Reworking an antibody Fv against a DUF5611 domain protein, design by design

The target is a DUF5611 domain-containing protein from Thermoplasmatales. Every structure and every binding outcome described here was computed, and none was measured in a laboratory. Residues are numbered sequentially along each chain.

Target sequence: MVRDYPVKRNFKTDLETLLSKCRTYDPEANARDGHIFMSVPGLKRIEIYAEGKKIFVTTETDTGYREPEKTVKIYNALIEDLTGYSAKERKKMLTK

Starting antibody, heavy and light chains: VH: EVKLVESGGGLVQPGGSLRLSCATSGFTFSSYHMAWVRQPPGKALEWLAFIRNSGNGYTTDYSASVKGRFTISRDNSQSILYLQMNTLRAEDSATYYCARYPTSINKEAYWGQGTLVTVSA VL: QVLMTQTPLSLPVSLGDQASISCRSSQSLEFLEFDDFLEWYLQKPGQSPKLLIYKAINRASGVPDRFSGSGSGTDFTLKISRVEAEDLGVYYCFQTLYPPSTFGGGTKLEIK

Backbone model:
Amino acid sequence: MVRDYPVKRNFKTDLETLLSKCRTYDPEANARDGHIFMSVPGLKRIEIYAEGKKIFVTTETDTGYREPEKTVKIYNALIEDLTGYSAKERKKMLTK
Amino acid sequence: EVKLVESGGGLVQPGGSLRLSCATSGFTFSSYHMAWVRQPPGKALEWLAFIRNSGNGYTTDYSASVKGRFTISRDNSQSILYLQMNTLRAEDSATYYCARYPTSINKEAYWGQGTLVTVSA
Amino acid sequence: QVLMTQTPLSLPVSLGDQASISCRSSQSLEFLEFDDFLEWYLQKPGQSPKLLIYKAINRASGVPDRFSGSGSGTDFTLKISRVEAEDLGVYYCFQTLYPPSTFGGGTKLEIK
């Protein structure tokens, strides 16, 4: 499943900018064919790409990881850094 | 075809020990988290113990009801899951199931047929 | 440890009835803003449990479409649109997000 996230007007969505931010969470993050591939504790795989003022994200969960609450915090921080919207702001957008 | 077959159940006195085995086939054993679940007669299912796959370093978790008394382990070369049960009590009497732990993308769950443990004086 | 509360404990029905089973968790099972790691199982007498629903809403392989899961966060429901004899048994909800994983107390679906 692919989740799309809107990006704030003052945030850049070019591959180099996104990859630089991703590498603060996973130094091994890399890009291939315009898509970023990375992992964090609790997520075996995160794939990210941009089209227009949206980013598109696919994840594969490590079901059984010991600290899923830590994973949620890391993921929310990542998406906020990429988009400029907090998890609370994004949840409000999805429920409208 | 994925198969899970438990063995080693039986009658044991309180304070005794048993070792359960779960022979597995039809999948790459070391790639999956594995679990033990029990069900006392006429009662609800109770998750007991969990051992993670190779990617998670084979770490373990236990329910509070068995922590310190039961040990889950795996033999990845033979594809066998174990449950060492020590200091058994009457309330440990149950059918014990071996299970391959679900993944986030797996549409199927796999359980063995169960093995009965009876703890009685 | 996440507490899972099922209601009702027993659900008597006639064949062809609609049935509804509730499961409530002590913590949200929503993960990453779109998936809820809640499963539903059916255990028929003398059998191992069989998966019906994964991620709260998705039917497992071979499960008839009369079974549907709904809910999110802490409140989940399993519905059976037309109960058949093969549906009788005990239904369990099960959370897979927070170790140790935990089952609900079960709901026995039985004939009136």

1. The first design put lysine in place of light Glu30 and leucine in place of light Glu33, both in the first light-chain loop, CDR-L1. What happened to predicted binding with this pair was that it went down, by a large margin, so the starting antibody remained the best design so far. Glu30 had made no steady contact with the target. Glu33 had made two: its backbone hydrogen-bonded to target Arg3, and its side chain hydrogen-bonded to target Tyr5. Leucine's side chain cannot form a hydrogen bond, so the second contact had no obvious substitute. The model did not settle on a pose for this variant, however, and the two replacements came together, so the drop cannot be pinned on either.

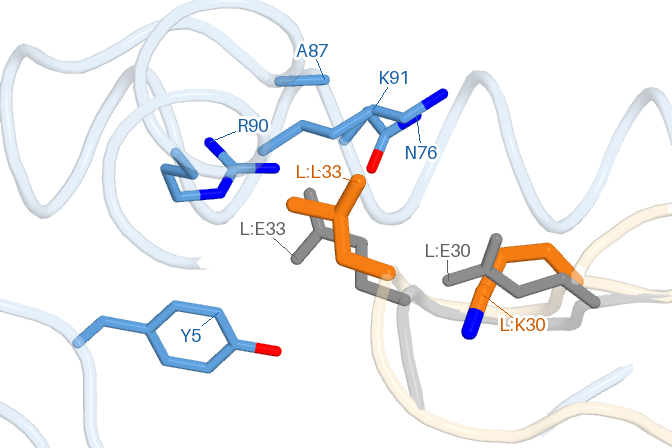
Lysine in place of light Glu30 and leucine in place of light Glu33, with the old side chains in gray, the new ones in orange and target residues including Tyr5, Arg90 and Lys91 in blue. These views use one predicted model apiece and draw its polar contacts as dashes; the text goes by what most predictions agree on, which may be fewer bonds.

2. Next came glutamine in place of heavy Tyr101, in CDR-H3, and leucine in place of light Phe34, in CDR-L1. The predicted grip of this variant on the target loosened, and the starting antibody was kept. Tyr101 had lain against target Thr63 and Gly64, while Phe34 had rested on target Met1 and Arg3. Glutamine is polar and has no aromatic ring, so it may have covered Thr63 and Gly64 less well than tyrosine did. That is only an inference, because the new side chains could not be placed with confidence and the second replacement may have mattered as much.

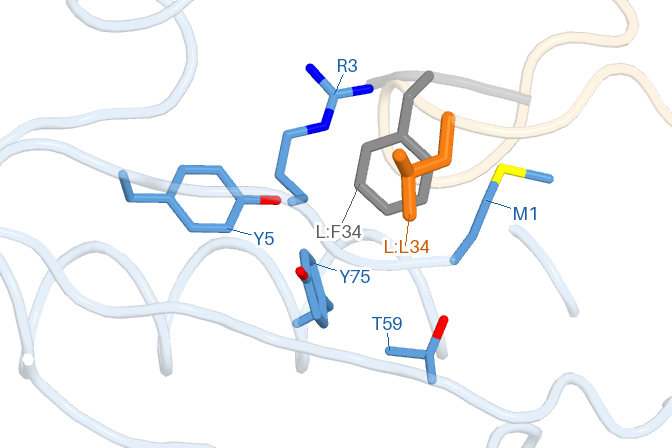
Leucine in place of light Phe34, near target Met1, Arg3 and Tyr5.

3. The third design carried three replacements: tyrosine in place of heavy Asn56, in CDR-H2, with proline in place of light Glu33 and aspartate in place of light Phe34. In silico, this trio should lower affinity for the target, and by a lot; the starting antibody stayed in front. Asn56 had hydrogen-bonded to target Asp62, Glu33 had reached Arg3 and Tyr5, and Phe34 had covered Met1 and Arg3. Tyrosine is much bulkier than asparagine and may not have fitted where Asn56 sat. No reliable pose emerged to test that idea, and nothing here separates the three changes.

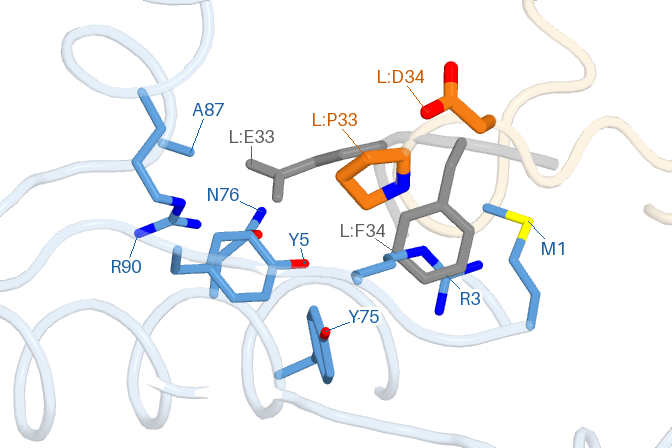
Aspartate in place of light Phe34 and proline in place of light Glu33, near target Met1, Arg3 and Tyr5.

4. Proline in place of light Glu33 was tried again, now with glycine in place of light Phe34 and lysine in place of light Pro99, in CDR-L3. In this variant, predicted recognition of the target was improved over the running best, and all three replacements were carried forward. Pro33 kept the backbone hydrogen bond to target Arg3 but lost the side-chain bond to Tyr5. Gly34 only grazed Met1, and Lys99 gave up the packing of Pro99 on Arg66 and Pro68 for a slight touch on Thr63. Elsewhere, light Phe31 gained contact with Leu43, light Leu32 with Arg3 and heavy His33 with Gly64, while three heavy-chain contacts with Thr63 disappeared. With so much traded both ways, the contacts do not clearly explain the gain.

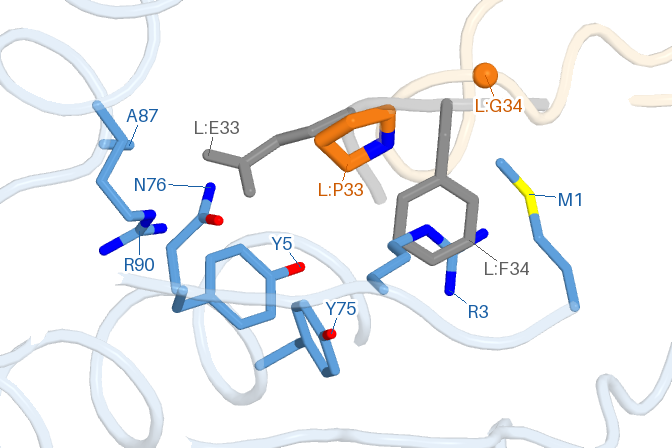
Glycine in place of light Phe34 and proline in place of light Glu33, near target Met1, Arg3 and Tyr5.

5. Building on that antibody, the next design placed leucine in place of heavy Arg52, in CDR-H2, isoleucine in place of light Leu32 and isoleucine in place of light Tyr98, in CDR-L3. What happened to predicted binding with these three was that it went sharply down, and none was kept. The side chain of Arg52 had hydrogen-bonded to the backbone of target Gly64 and lain against Arg66. Leu32 had packed among Arg3, Leu43 and Tyr75, and Tyr98 had covered Pro68. Leucine cannot hydrogen-bond through its side chain, so losing the link to Gly64 is a plausible part of the fall. The model offered no dependable pose, and the three effects remain tangled.

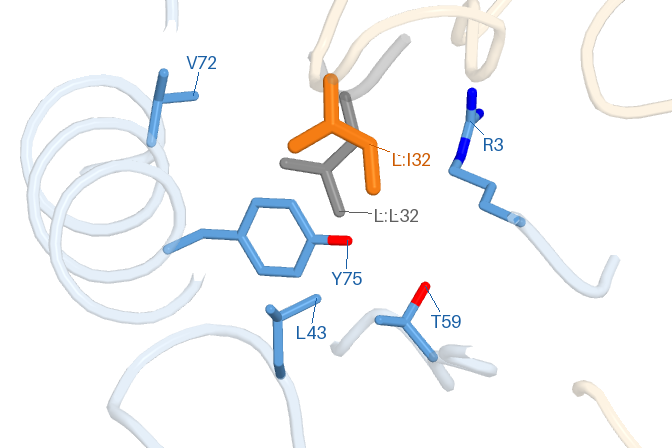
Isoleucine in place of light Leu32, near target Arg3, Leu43, Val72 and Tyr75.

6. Here glutamate went in place of heavy Tyr101 and leucine in place of light Phe31, in CDR-L1. The predicted grip of this variant on the target tightened, and it became the best design so far. Tyr101 no longer had a steady contact in the parent antibody, whereas Glu101 formed a hydrogen bond with target Thr63. Leu31 still packed on Thr61, Pro68 and Val72, though it gave up Leu43 and Thr71. Around them, heavy Asp61 formed a salt bridge with target Arg66, the backbone of heavy Thr60 hydrogen-bonded to the same arginine, and heavy Arg52 settled on Gly64. Two small packing contacts, from heavy Ile105 and light Leu97, were lost. The new polar contact at Thr63 may have helped, but the two replacements were not tested apart.

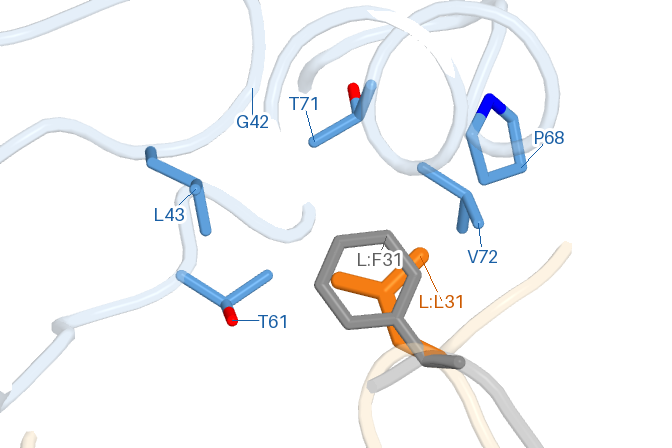
Leucine in place of light Phe31, near target Leu43, Thr61, Pro68 and Val72.

7. This design set alanine in place of heavy Glu101, aspartate in place of heavy Ala109, also in CDR-H3, and glutamate in place of light Pro33. In silico, the combination should lower affinity for the target, so the parent was retained. Ala101 touched nothing steadily, and position 109 had no steady contact before or after. Glu33, by contrast, looked busier than proline: it kept the backbone bond to target Arg3 and added a hydrogen bond to Tyr5 and a salt bridge with Arg90. Those additions did not rescue the design. Alanine cannot replace glutamate's hydrogen bond to Thr63, which may be one cause, though packing by heavy Arg52 on Gly64 and by light Leu31 on Thr61 went as well.

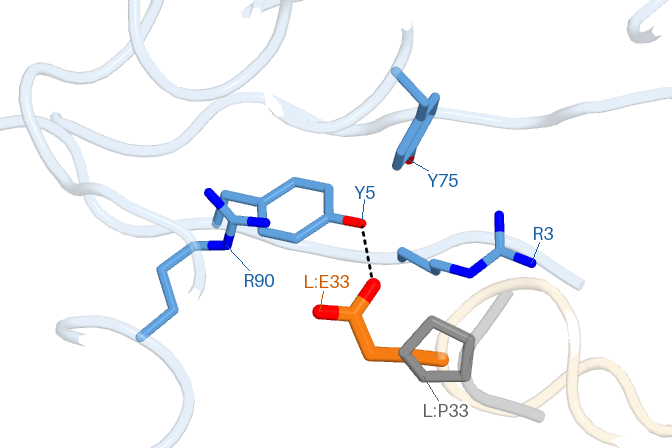
Glutamate in place of light Pro33, near target Arg3, Tyr5 and Arg90.

8. Two CDR-L1 residues changed next, with glutamate in place of light Leu32 and alanine in place of light Asp35. In this variant, predicted recognition of the target was far poorer than in the running best, which therefore stood. Leu32 had been packed against target Arg3, Leu43, Thr59, Val72 and Tyr75, and Asp35 had formed a salt bridge with Arg3. A charged glutamate probably suits the greasy surroundings of Leu43 and Val72 badly. Alanine, for its part, has no charge to offer Arg3. The structure of the variant was too uncertain to show which loss counted more.

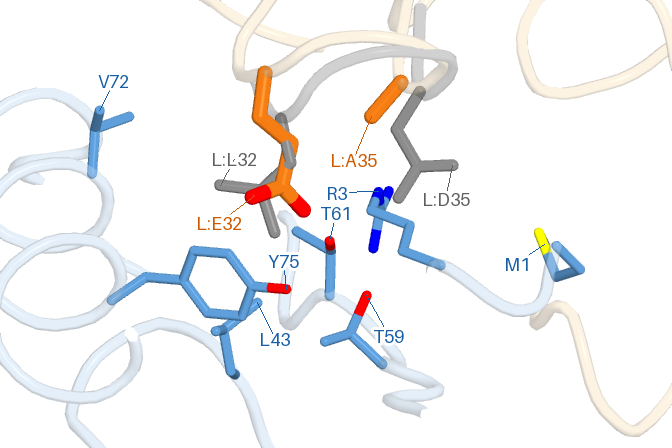
Glutamate in place of light Leu32 and alanine in place of light Asp35, laid onto the earlier design's pose near target Arg3, Leu43, Val72 and Tyr75.

9. Lysine in place of heavy Arg52, proline in place of light Leu31 and phenylalanine in place of light Leu97, in CDR-L3, made up the next design. What happened to predicted binding with this set was that it went down steeply, and the set was dropped. Arg52 had bonded to the backbone of target Gly64 and packed on Gly64 and Arg66, despite sharing a positive charge with Arg66. Leu31 had covered Thr61, Pro68 and Val72, while Leu97 had only brushed Pro68. Proline stiffens the backbone, which may have disturbed the loop carrying Leu31. That remains a guess, since no trustworthy pose was found and three positions changed.

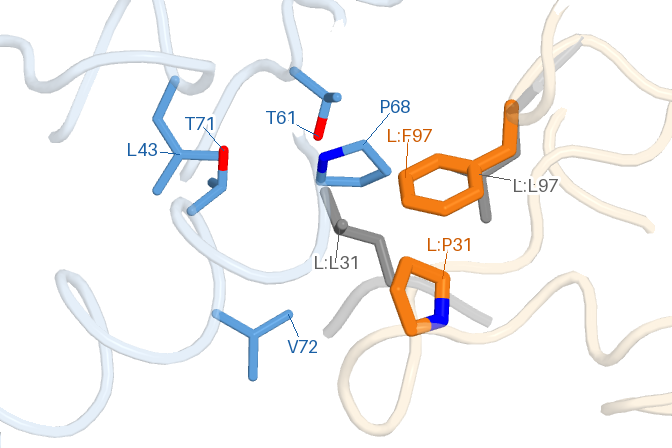
Proline in place of light Leu31 and phenylalanine in place of light Leu97, laid onto the earlier design's pose near target Thr61, Pro68 and Val72.

10. Another pair followed, tryptophan in place of heavy Arg52 and asparagine in place of heavy Ile105, in CDR-H3. The predicted grip of this variant on the target loosened greatly, leaving the best design so far unchanged. Arg52 still held the backbone of target Gly64 and packed on Gly64 and Arg66 in the parent, whereas Ile105 made only a faint contact with Glu60. Tryptophan's rigid, bulky ring system may be unable to take the place of a long, flexible arginine here. The prediction gave no clear view of the altered interface, so the part played by asparagine is unknown.

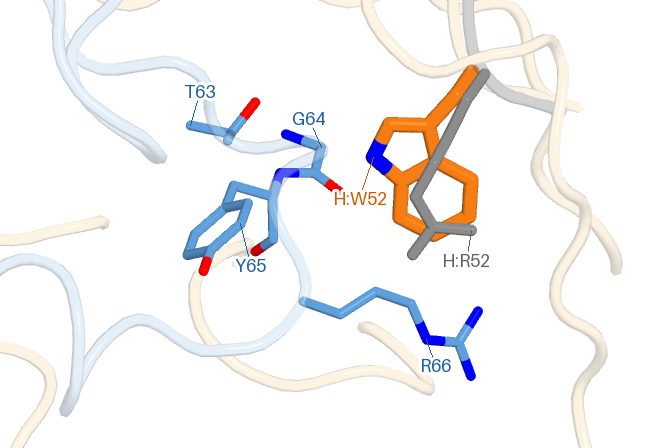
Tryptophan in place of heavy Arg52, laid onto the earlier design's pose near target Thr63, Gly64 and Arg66.

11. A single replacement came next: alanine in place of light Leu32. In silico, this change alone should lower affinity for the target, and substantially, so leucine stayed. Leu32 was one of the best-connected residues in the parent, packed against target Arg3, Leu43, Thr59, Val72 and Tyr75. Alanine is nonpolar too, but much smaller, and it probably left that space poorly filled. Although the model could not place the variant with confidence, nothing else had been altered, so the predicted loss belongs to this position.

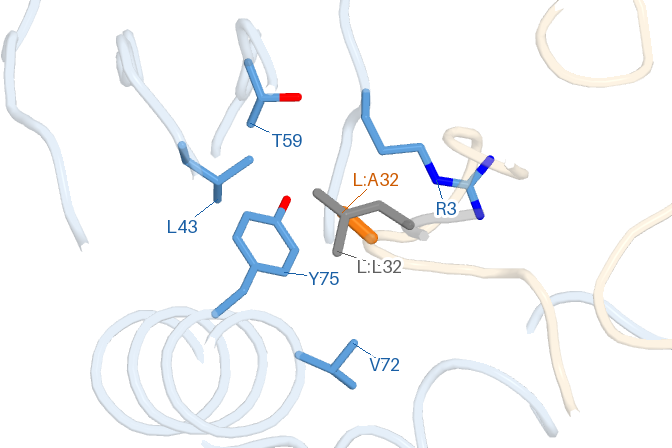
Alanine in place of light Leu32, near target Arg3, Leu43, Val72 and Tyr75.

12. Attention moved to the heavy chain, with threonine in place of His33, in CDR-H1, and serine in place of Phe50, in CDR-H2. In this variant, predicted recognition of the target was much poorer than in the running best, and neither replacement was kept. His33 had hydrogen-bonded through its side chain to target Asp62 and to the backbone of Gly64, and had also packed on Gly64, where Phe50 lay too. Both newcomers are smaller and lack an aromatic ring, so they probably covered Gly64 less well. The pose was unresolved, and the two losses cannot be told apart.

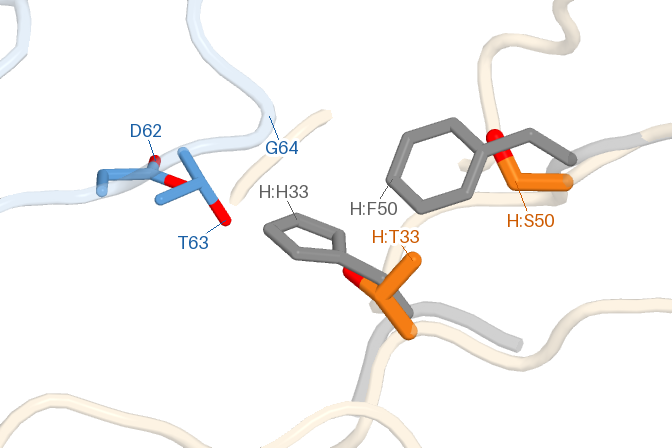
Threonine in place of heavy His33 and serine in place of heavy Phe50, laid onto the earlier design's pose near target Asp62, Thr63 and Gly64.

13. The next design made one replacement, glutamate in place of light Pro100, in CDR-L3. What happened to predicted binding with it was that it went up by a large margin, and the glutamate was carried forward. Neither Pro100 nor Glu100 had a steady contact with the target, so any benefit was indirect. Heavy His33 exchanged its hydrogen bond to target Asp62 for one to Thr63, heavy Phe50 moved its packing from Gly64 to Arg66, and heavy Asn56 gained contact with Gly64. Heavy Arg52 also no longer sat close to the like-charged Arg66, which may have eased some repulsion. Even so, these modest shifts do not fully account for so large a gain.

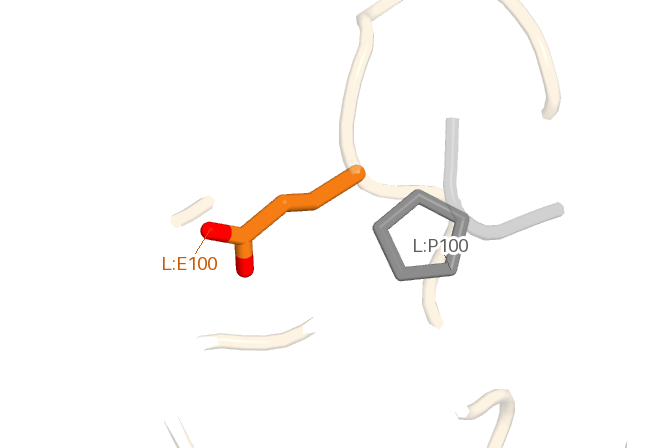
Glutamate in place of light Pro100, with no target residue close enough to be drawn.

14. Leucine in place of heavy Phe50 and histidine in place of light Ser101, in CDR-L3, were then tried on the new parent. The predicted grip of this variant on the target loosened severely, and both originals were kept. The two residues had shared a partner: Phe50 packed on target Arg66, and Ser101 hydrogen-bonded to it. Leucine has no aromatic face to set against the arginine, which may have weakened that side of the contact. What histidine did is unclear, because the modelled complex was not reliable enough to read.

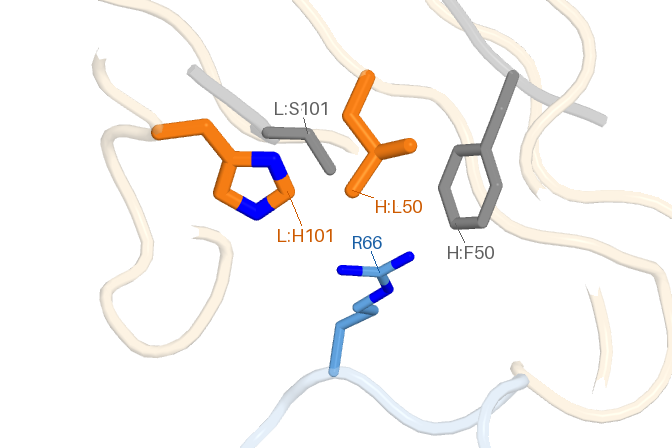
Histidine in place of light Ser101 and leucine in place of heavy Phe50, near target Arg66.

15. Three light-chain replacements were combined here: isoleucine in place of Leu31, tyrosine in place of Asp35 and asparagine in place of Leu97. In silico, they should lower affinity for the target by a wide margin, and the parent held its place. This time the contacts could be read. Ile31 kept only Pro68, losing target Thr61 and Thr71. Tyr35 packed on Thr61, where Asp35 had lightly touched both Arg3 and Thr61, and Asn97 stayed on Pro68 as leucine had. Heavy His33 even gained packing on Thr63. Removing a negative charge near Arg3 may have hurt, but the changes look small beside the size of the predicted loss.

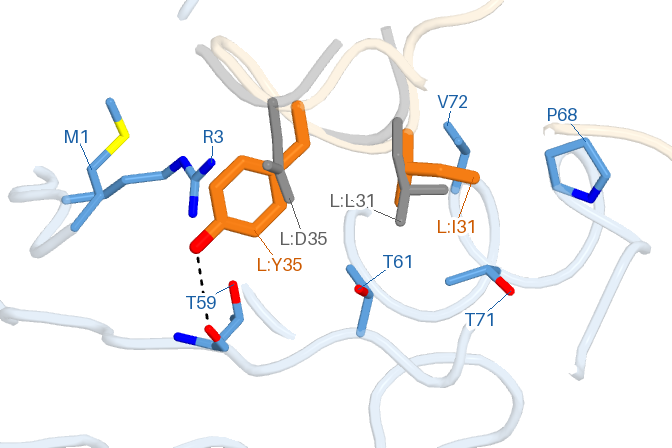
Isoleucine in place of light Leu31 and tyrosine in place of light Asp35, near target Arg3, Thr61, Pro68 and Thr71.

16. Valine in place of light Leu32 was paired with serine in place of light Gly34. In this variant, predicted recognition of the target was about equal to that of the running best, which was retained. Val32 still packed on target Arg3, Leu43 and Tyr75, giving up only Thr59. Ser34 lost the faint touch that Gly34 had made on Met1. In return, heavy His33 packed on Thr63 and light Pro33 on Arg3. Valine is only slightly smaller than leucine and just as nonpolar, which probably explains why most of the packing survived.

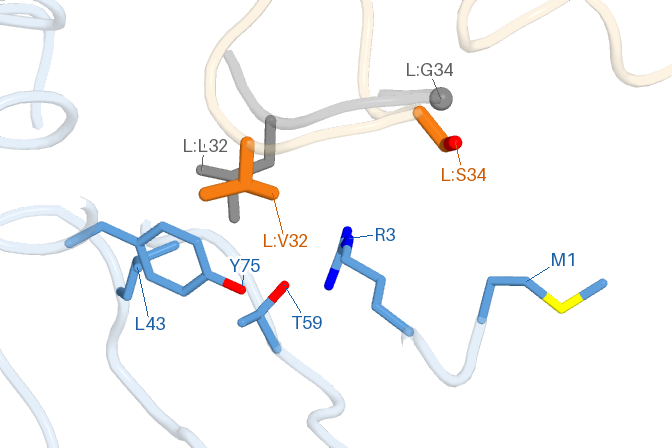
Valine in place of light Leu32 and serine in place of light Gly34, near target Arg3, Leu43, Thr59 and Tyr75.

17. Phenylalanine then went into two places at once, in place of heavy His33 and in place of light Ser101. What happened to predicted binding with this pair was that it went down heavily, so histidine and serine remained. His33 had hydrogen-bonded to target Thr63 and to the backbone of Gly64 while packing on Gly64, and Ser101 had hydrogen-bonded to Arg66. Phenylalanine's side chain can make none of these hydrogen bonds, a likely reason for the fall. The model reached no firm pose, and the share owed to each position is open.

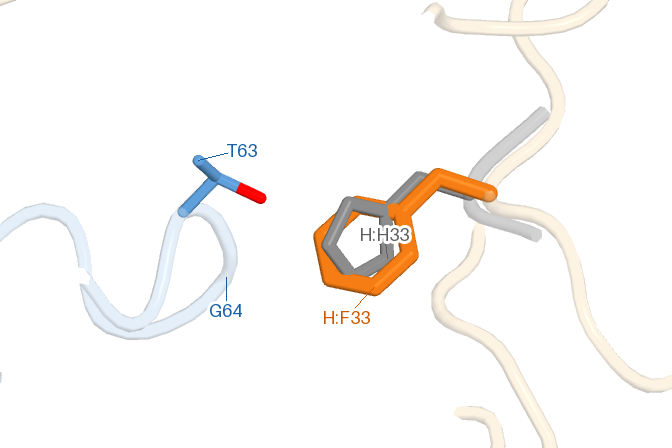
Phenylalanine in place of heavy His33, laid onto the earlier design's pose near target Thr63 and Gly64.

18. This design joined tyrosine in place of heavy Arg52 to isoleucine in place of light Leu32. The predicted grip of the variant on the target loosened markedly, and neither change was adopted. Arg52 had hydrogen-bonded to the backbone of target Gly64 and packed on that glycine; Leu32 had packed on Arg3, Leu43, Thr59 and Tyr75. Tyrosine is stiffer than arginine and carries no positive charge, so it may not have reproduced this contact. Isoleucine's own effect stays hidden, as the pose was again uncertain.

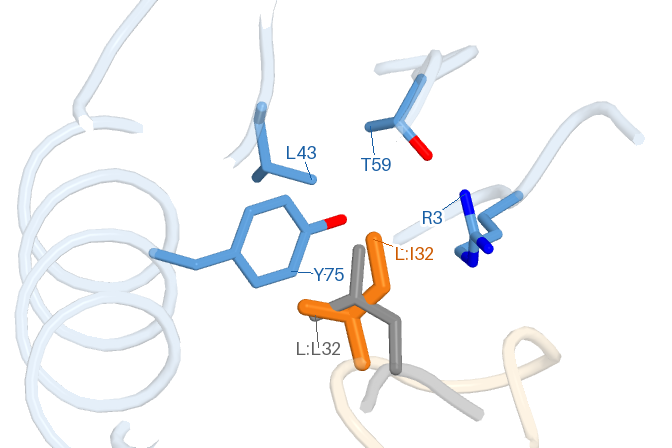
Isoleucine in place of light Leu32, near target Arg3, Leu43, Thr59 and Tyr75.

The best design overall was the one that introduced glutamate at light position 100. It differs from the starting antibody by glutamate at heavy 101 and by leucine, proline, glycine, lysine and glutamate at light 31, 33, 34, 99 and 100, and its predicted binding is far better.

Final antibody, heavy and light chains: VH: EVKLVESGGGLVQPGGSLRLSCATSGFTFSSYHMAWVRQPPGKALEWLAFIRNSGNGYTTDYSASVKGRFTISRDNSQSILYLQMNTLRAEDSATYYCAREPTSINKEAYWGQGTLVTVSA VL: QVLMTQTPLSLPVSLGDQASISCRSSQSLELLPGDDFLEWYLQKPGQSPKLLIYKAINRASGVPDRFSGSGSGTDFTLKISRVEAEDLGVYYCFQTLYKESTFGGGTKLEIK

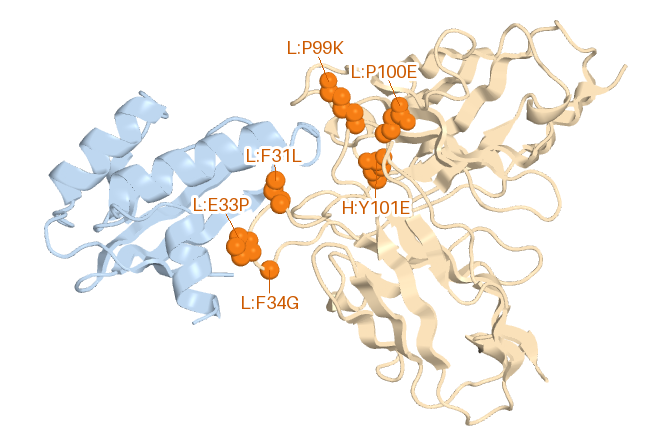
The whole final complex, with the target in pale blue, the antibody in pale orange and the side chains that differ from the start as orange spheres.

What this target wants from a binder, as far as the predictions go, begins with a well-filled nonpolar contact at light position 32, beside target Arg3, Leu43, Thr59 and Tyr75. Leucine served well and valine seemed tolerable, but alanine alone was predicted to cost a great deal. Glutamate fared badly in company with another change, and isoleucine's case is unsettled. Next to it, leucine at light 31 covers Thr61, Pro68 and Thr71; proline and isoleucine there appeared only in losing combinations.

Around Thr63, Gly64 and Arg66, the predictions favor keeping heavy Arg52, since leucine, lysine, tryptophan and tyrosine all came with large losses, though never alone. They also favor an aromatic side chain that can hydrogen-bond at heavy 33, phenylalanine at heavy 50 and a small, polar serine at light 101. Glutamate at heavy 101 looks useful, and in the final model it forms a salt bridge with Arg66.

Light position 33 is less demanding about its side chain, because its backbone makes the bond to Arg3. Glutamate at light 100 has the clearest support of any gain, having been tested alone, yet it touches nothing steadily. What to avoid is shrinking or charging light 32, replacing heavy Arg52, and judging a change by its own contacts alone.